Researcher: How does a small protein hold a surface that combines a strand's polar backbone, greasy helical side chains and scattered charges? That is the problem at this site on the exosome complex exonuclease RRP46 homolog from Arabidopsis thaliana.

The target is: MEIDREDGRTPNQLRPLACSRNILHRPHGSASWSQGDTKVLAAVYGPKAGTKKNENAEKACFEVIWKPKSGQIGKVEKEYEMILKRTIQSICVLTVNPNTTTSVIIQVVHDDGSLLPCAINAACAALVDAGIPMKHLAVAICCCLAENGYLVLDPNKLEEKKMTAFAYLVFPNTTLSVLPEGSSVAEGEPVEHGIITSITHGVMSVDDYFLCVENGRAATASLSAFFRKNFQQSSSKAG

The starting minibinder, 63 residues long, is: SLDDMSDEELEKFAEQLLKILEENGWDVIIKNKKGFTPKEIVELLMRLLRMVDPDIEATIPFN

Modelled complex:
Amino acid sequence: MEIDREDGRTPNQLRPLACSRNILHRPHGSASWSQGDTKVLAAVYGPKAGTKKNENAEKACFEVIWKPKSGQIGKVEKEYEMILKRTIQSICVLTVNPNTTTSVIIQVVHDDGSLLPCAINAACAALVDAGIPMKHLAVAICCCLAENGYLVLDPNKLEEKKMTAFAYLVFPNTTLSVLPEGSSVAEGEPVEHGIITSITHGVMSVDDYFLCVENGRAATASLSAFFRKNFQQSSSKAG
Amino acid sequence: SLDDMSDEELEKFAEQLLKILEENGWDVIIKNKKGFTPKEIVELLMRLLRMVDPDIEATIPFN
Repeated sequence: MEIDREDGRTPNQLRPLACSRNILHRPHGSASWSQGDTKVLAAVYGPKAGTKKNENAEKACFEVIWKPKSGQIGKVEKEYEMILKRTIQSICVLTVNPNTTTSVIIQVVHDDGSLLPCAINAACAALVDAGIPMKHLAVAICCCLAENGYLVLDPNKLEEKKMTAFAYLVFPNTTLSVLPEGSSVAEGEPVEHGIITSITHGVMSVDDYFLCVENGRAATASLSAFFRKNFQQSSSKAG
Repeated sequence: SLDDMSDEELEKFAEQLLKILEENGWDVIIKNKKGFTPKEIVELLMRLLRMVDPDIEATIPFN
């Protein structure tokens, strides 16, 4: 391999994944998600009825609260809240719990790159742990353009600073065996090869963008296998 | 026909394409648009729409 990543990874290699669920007592569900040194906690509270003025008679509402490691949230974190809210709304069955609000709390533990994908994966794990009805899972990854023109997956913080461009990509994951009871593909539209969310940063060509999409999608097999393995144990215990 | 559109027309068309993607459940955000020309953004969005529905281009009006 001619790409020399400082941590020894090949261009298509993800950092070690780790996920723990039901890590907090008070939320309805919780999870931590790690990709290398990047670690995020997610907690799900609700659904709760009759508490919000903006609640919708026909659908569940979601609220996302981003908590950085330190300091106050800024423009970027507010954008991350919006992105997470839209992503969660696209993967959940909204018609089952009308007139309710479900809160998803995201706590950054450590940011060593690919933070938003890590947060999305943590949120997805926490939603499953909370038993929220879902159409399908989501898996997220960062694909970026290295200085030498190659694409690399799951950059750490140093790599992010050196990249000319990157994309956060969120793909549907059809590993349905891990979904909470009450979830059904028939209740939502099937999304087998699409994109849920795509955010690009920096300068890249259209062809490079779609190479990111192709490489990112190919890598979702590893994330899907990890989800399946991790959640099968929980489903057995809950049964 | 994209070659005949002004940057302003391309930007408006891109807004229409983004709305269609969103209506089909795809949330596309392009940060630092200086990395793409308006024509490139339209090309990117049209290519994404073909992934949603291969026949969708036949139904999209050009303005």

Modeller: Every structure and binding outcome here is a prediction from a modelled interface, with nothing measured. At the start, binder D27, I29 and K31 pair their backbone with the target strand at I196, S198 and T200. The binder's second helix lies against target V206, Y209 and F210. Salt bridges join binder D27, K31 and R47 to target R86, E79 and D207, respectively.

Researcher: How does the binder replacement E40L alter recognition of the target?

Modeller: Predicted recognition worsens. E40, in the second helix, only grazes target V206, and with leucine the candidate has no reliable placement. This position may prefer a polar side chain, but the contacts offer no explanation. The starting design remains the baseline, our best so far.

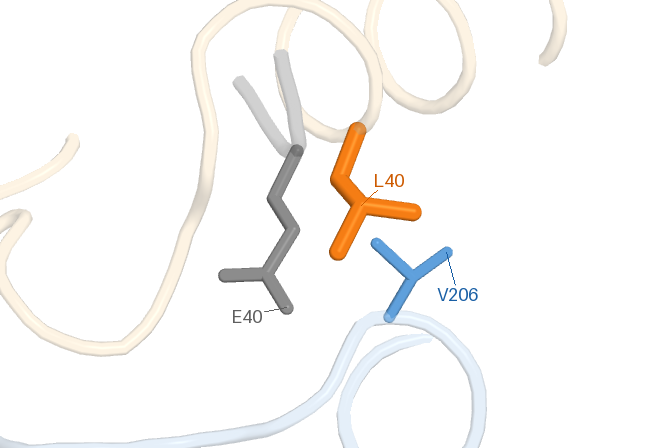
Binder E40L is shown near target V206, with the old side chain gray, the new one orange and target residues blue. In every panel, a dashed line is a polar contact in that particular model; the description keeps to bonds found in a majority of the models.

Researcher: Does F36Y/L44M/D55E make this a weaker binder?

Modeller: Stronger, in fact, by prediction, so it becomes the baseline. Binder loop residue F36 rests on target M204, whereas tyrosine, with its added hydroxyl, hydrogen-bonds to the backbone of target G202 and M204 and touches V203. In the second helix, M44 keeps leucine's contact with target Y209 but loses V206. Position 55, in the third helix, makes no lasting contact either way. Tyrosine is a plausible contributor, though the replacements are not separated.

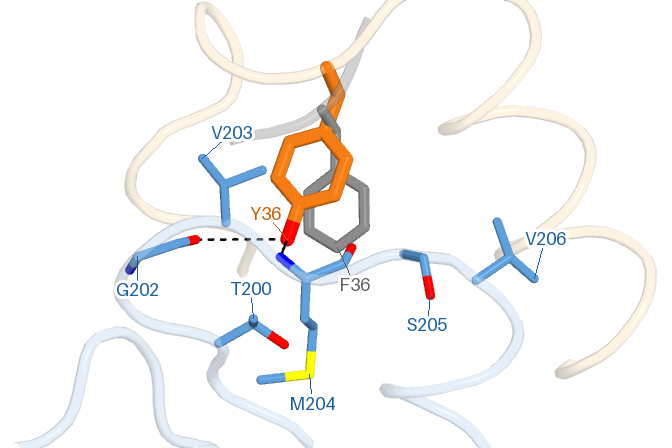
Binder F36Y is shown with target T200 and G202 through V206.

Researcher: True or false: I29N/M44Y/R47D binds less tightly than the baseline.

Modeller: True, far less tightly in the prediction, and it is dropped. In the baseline, strand residue I29 nestles against target I83 and I199, M44 meets target Y209, and R47 pairs with target D207 while leaning on F210. The candidate has no dependable pose. Asparagine in a greasy spot, a bulkier ring and an acid facing an acid could each be responsible.

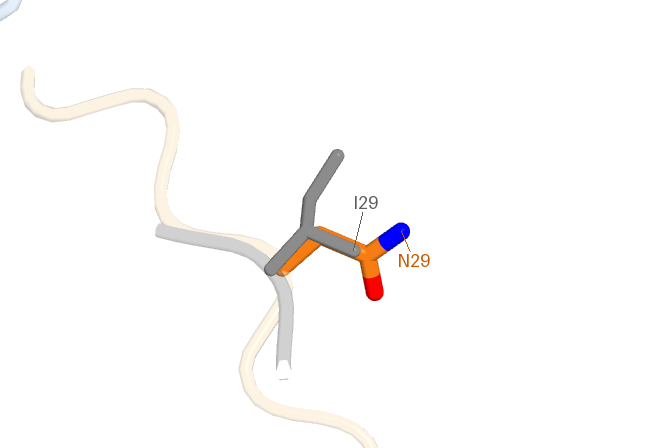
Binder I29N is shown with the old binder laid onto the new pose and no target residue close enough to draw.

Researcher: Would D27N hurt the binder's grip?

Modeller: No, it is expected to improve it, and N27 joins the baseline. This strand position keeps its backbone pairing but trades the salt bridge to target R86 for hydrogen bonds to R86, S90, T197 and the I196 backbone. The backbone of binder G25 also bonds to target S90. An amide both donates and accepts hydrogen bonds, which may suit this spot better than aspartate's short carboxylate.

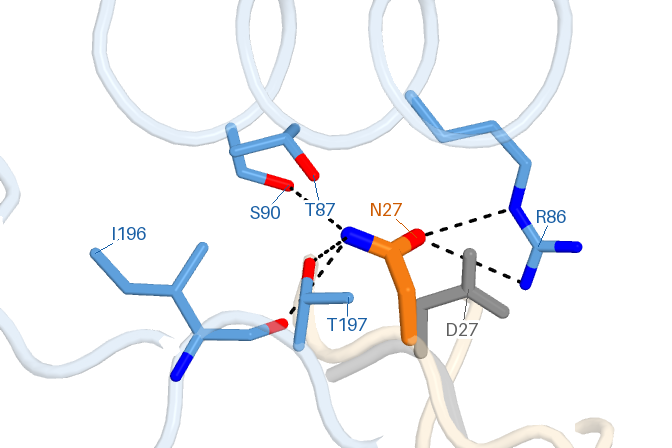
Binder D27N is shown among target R86, T87, S90, I196 and T197.

Researcher: Say whether E22D/N32D hurts or helps binding.

Modeller: It helps predicted binding, and both replacements carry forward. In the first helix, E22 hardly reaches target R86, while D22 forms a salt bridge with it. In the loop, N32 skims target V203, while D32 sits against G202 and bonds to its backbone. Either end of the paired strand could be better secured.

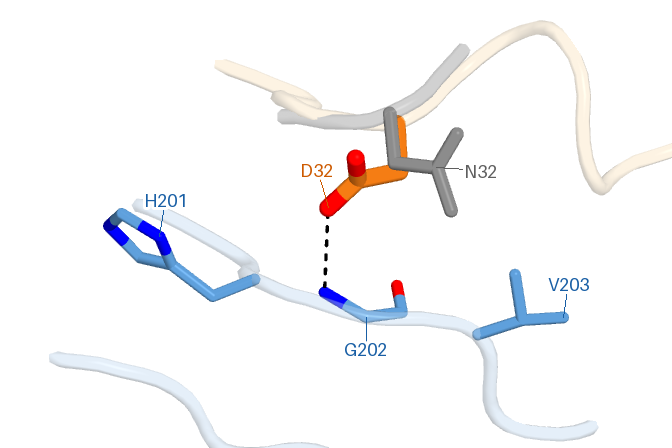
Binder N32D is shown beside target H201, G202 and V203.

Researcher: How does V28Q/E43W alter recognition?

Modeller: Modelled recognition worsens, so the baseline stands. Strand residue V28 only brushes target S198, whereas glutamine hydrogen-bonds to it and to the I195 backbone. In the second helix, W43 rests on target V206, which E43 scarcely reaches. Binder K31 loses its packing against target E79, but the contacts mostly grow and do not readily explain the decline.

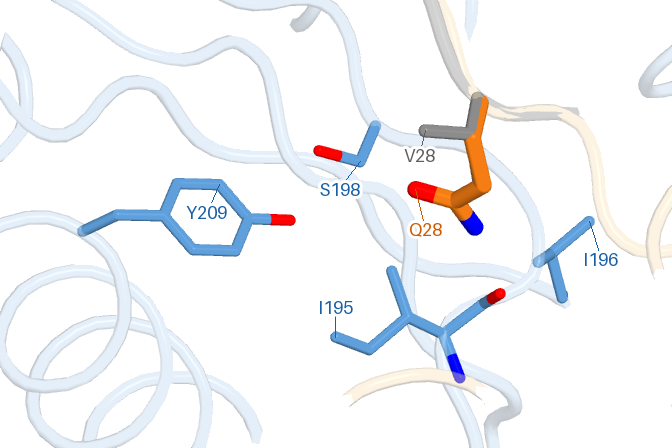
Binder V28Q is shown with target I195, I196, S198 and Y209.

Researcher: I wonder whether N27E/D32N/Y36F makes a weaker binder.

Modeller: Yes, a far weaker one by prediction, and it is set aside. The replacements alter the side chains that bond to target R86, S90 and T197 at one end of the strand, and G202 and M204 at the other. With no trustworthy pose, the new contacts are unknown and no single replacement can be blamed.

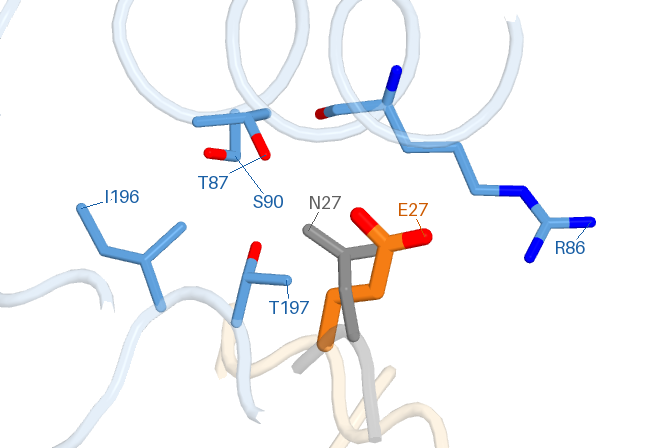
Binder N27E, one of this candidate's replacements, is shown with target R86, T87, S90, I196 and T197.

Researcher: True or false: N27E alone binds less tightly than the baseline.

Modeller: False; computed binding is roughly equal, and N27 stays. Glutamate gives up asparagine's side-chain hydrogen bonds but retains the backbone pairing and lies against target I83, R86 and T197. Its greater reach may compensate in a way aspartate cannot. The previous loss therefore seems to involve D32N, Y36F or their combination with E27.

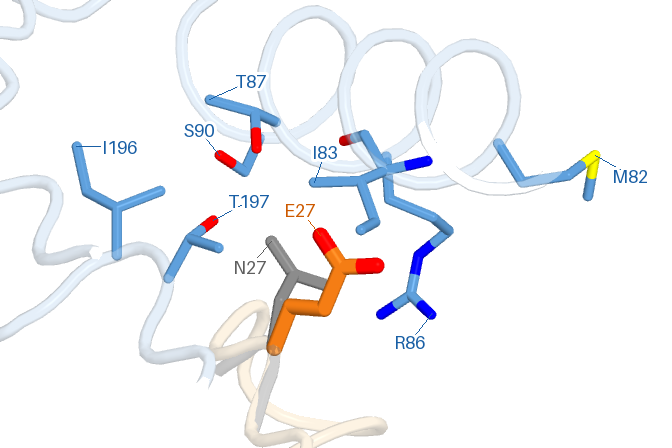
Binder N27E is shown with target residues including I83, R86, S90 and T197.

Researcher: Would W26H/E40T hurt the grip?

Modeller: No, the predicted grip improves, making this the baseline. Binder loop residue W26 lies on target I195 and I196, while the smaller, more polar histidine hydrogen-bonds to the I195 backbone. T40, like glutamate, only grazes target V206, though binder M44 now settles against that valine. The new hydrogen bond may matter, but this pair alone cannot establish it.

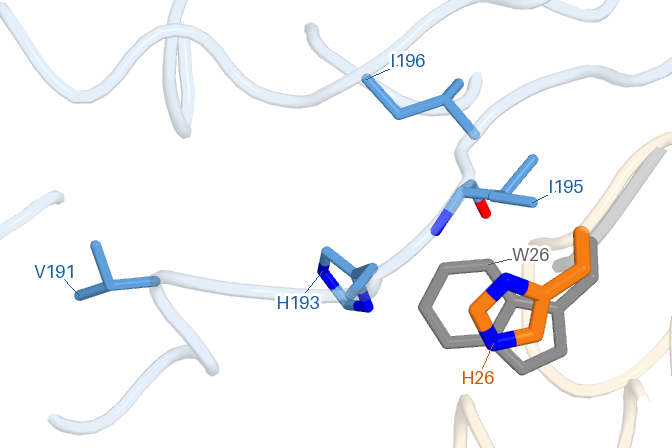
Binder W26H is shown near target V191, H193, I195 and I196.

Researcher: Say whether N27E/D32N/Y36F hurts or helps on this baseline.

Modeller: It hurts predicted binding greatly and is not kept. E27 forms a salt bridge with target R86, while binder D22 loses its own. N32 and F36 give up the hydrogen bonds to the target backbone at G202 and M204, leaving faint contact for N32 and packing on M204 for F36. The second helix gains contacts, apparently too little to offset the lost polar anchors.

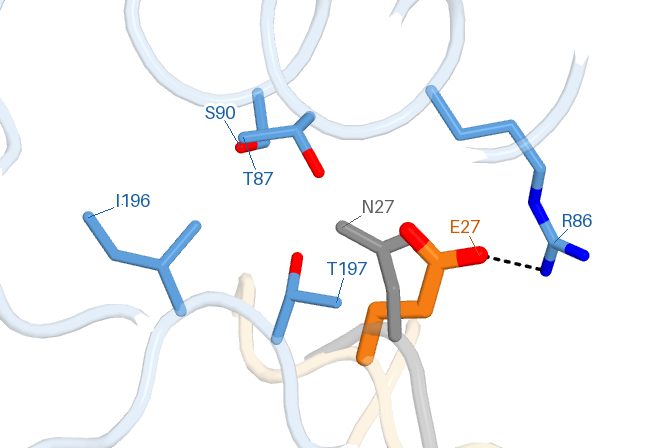
Binder N27E is shown beside target R86, T87, S90, I196 and T197.

Researcher: What does D22E/H26W/D32N do to recognition?

Modeller: Recognition is predicted to worsen, and the baseline holds. E22 preserves the salt bridge to target R86. W26 spreads over target V191 and G194 through I196 but lacks histidine's bond to the backbone, and N32 loses the bond to target G202. I infer that broader packing does not repay those losses here.

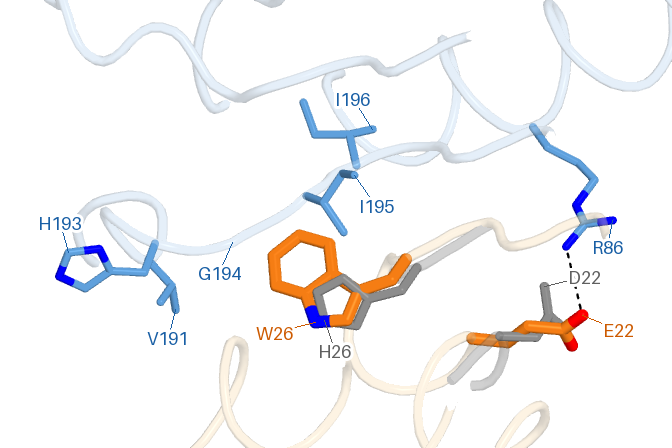
Binder H26W and D22E are shown with target R86, V191 and H193 through I196.

Researcher: Is the D32N/Y36A candidate a weaker binder?

Modeller: Yes, weaker as modelled, so neither replacement stays. Alanine still touches target V203 but cannot make tyrosine's hydrogen bonds. N32 exchanges aspartate's bond to target G202 for a backbone pairing there and also bonds to H201. Since position 32 remains engaged, losing tyrosine is the likelier cause, although it is not isolated.

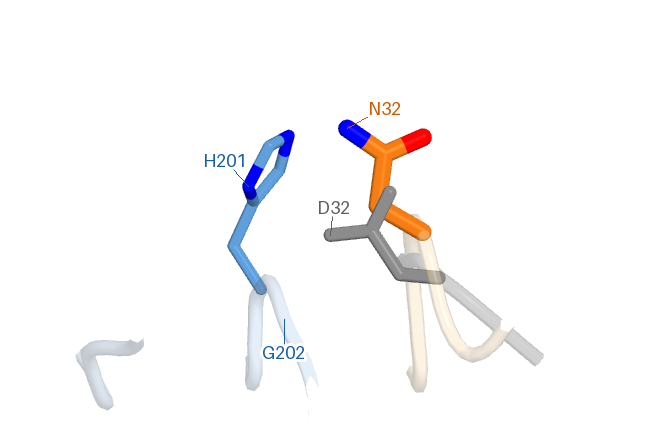
Binder D32N is shown with target H201 and G202.

Researcher: True or false: I30Q/K31I/D32Q binds less tightly than the baseline.

Modeller: True, predicted binding falls sharply, and the candidate is discarded. K31 has a salt bridge to target E79 and a backbone bond to T200, and isoleucine keeps neither. Q30 pairs with target S198, whereas I30 merely skims T200. Q32 still bonds to target G202, but its backbone now meets T200. This suggests that the binder strand slips out of its former alignment.

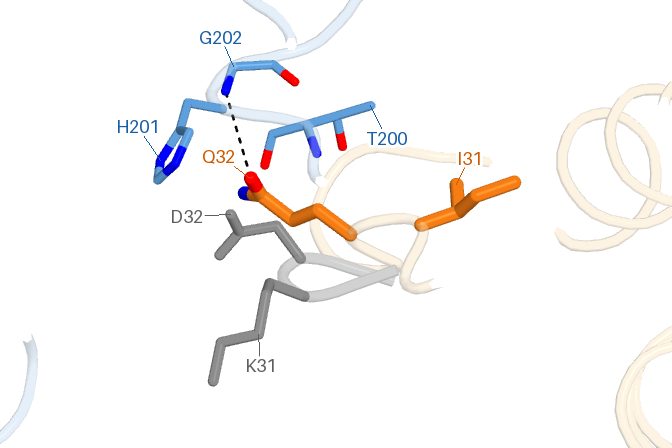
Binder K31I and D32Q are shown near target T200, H201 and G202, with the old binder laid onto the new pose.

Researcher: Would T37E/V52L/F62I hurt the grip?

Modeller: No, a slight improvement is predicted, and all three enter the baseline. In the second helix, V52 touches target G194, while the longer leucine also reaches I195. Binder L48 gains contact with target Y209. Loop positions 37 and 62 have no persistent target contact before or after, so added hydrophobic packing is a reasonable guess at the cause.

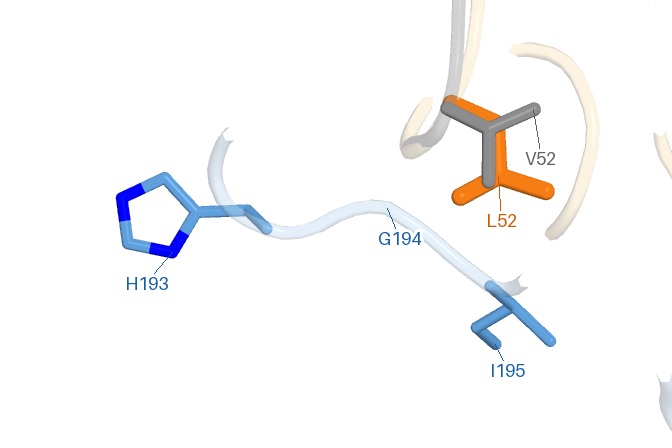
Binder V52L is shown beside target H193, G194 and I195.

Researcher: Say whether T40E hurts or helps.

Modeller: Neither; computed binding is about the same, so T40 remains. Threonine brushes target M204 and V206, and glutamate brushes only V206. Binder L52 gains contact with target H193 without evident benefit. Either polar residue seems acceptable, which points to histidine as the likely source of the W26H/E40T gain.

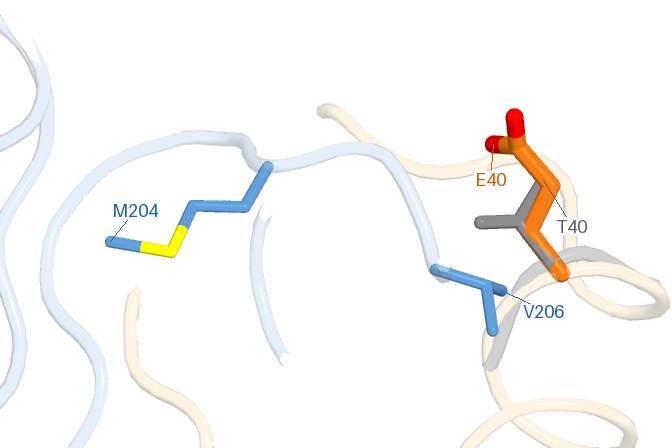
Binder T40E is shown near target M204 and V206.

Researcher: Which candidate is best overall?

Modeller: The one that adds T37E/V52L/F62I, predicted to bind far better than the start. Altogether it carries E22D/W26H/D27N/N32D/F36Y/T37E/E40T/L44M/V52L/D55E/F62I.

Its sequence is: SLDDMSDEELEKFAEQLLKILDENGHNVIIKDKKGYEPKTIVEMLMRLLRMLDPEIEATIPIN

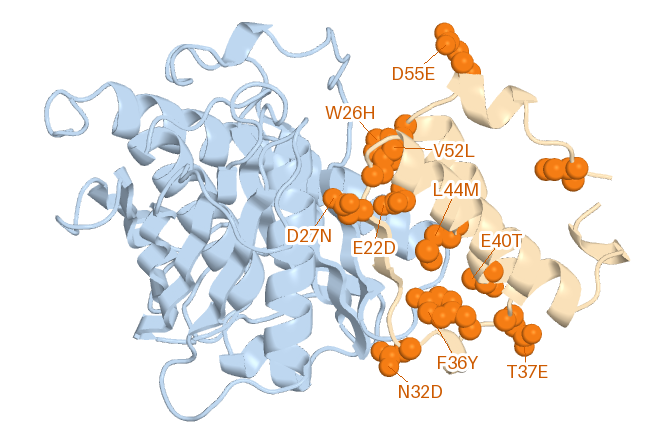
The whole final complex is shown with the target pale blue, the binder pale orange and side chains that differ from the start as orange spheres.

Researcher: What does this target want from a binder?

Modeller: The predictions favor backbone pairing from binder positions 27, 29 and 31 to target I196, S198 and T200, with asparagine or glutamate at 27, hydrophobic isoleucine at 29 and lysine at 31 facing target E79. Around that strand, they favor side chains that hydrogen-bond to the target's loop backbone, namely H26, D32 and Y36, plus an acid at 22 near target R86. Hydrophobic binder residues at 44, 48, 51 and 52 cover target V206, Y209, F210, V213 and I195, while binder R47 pairs with target D207.

They disfavor leucine at 40, aspartate at 27, and combinations that shift the strand, strip the loop hydrogen bonds or disrupt the charge pairs. Most of these preferences come from grouped replacements, so individual credit is uncertain. Extra contact alone is a poor guide: candidates that introduce tryptophan at 26 or 43 gain contacts yet are predicted to bind more weakly.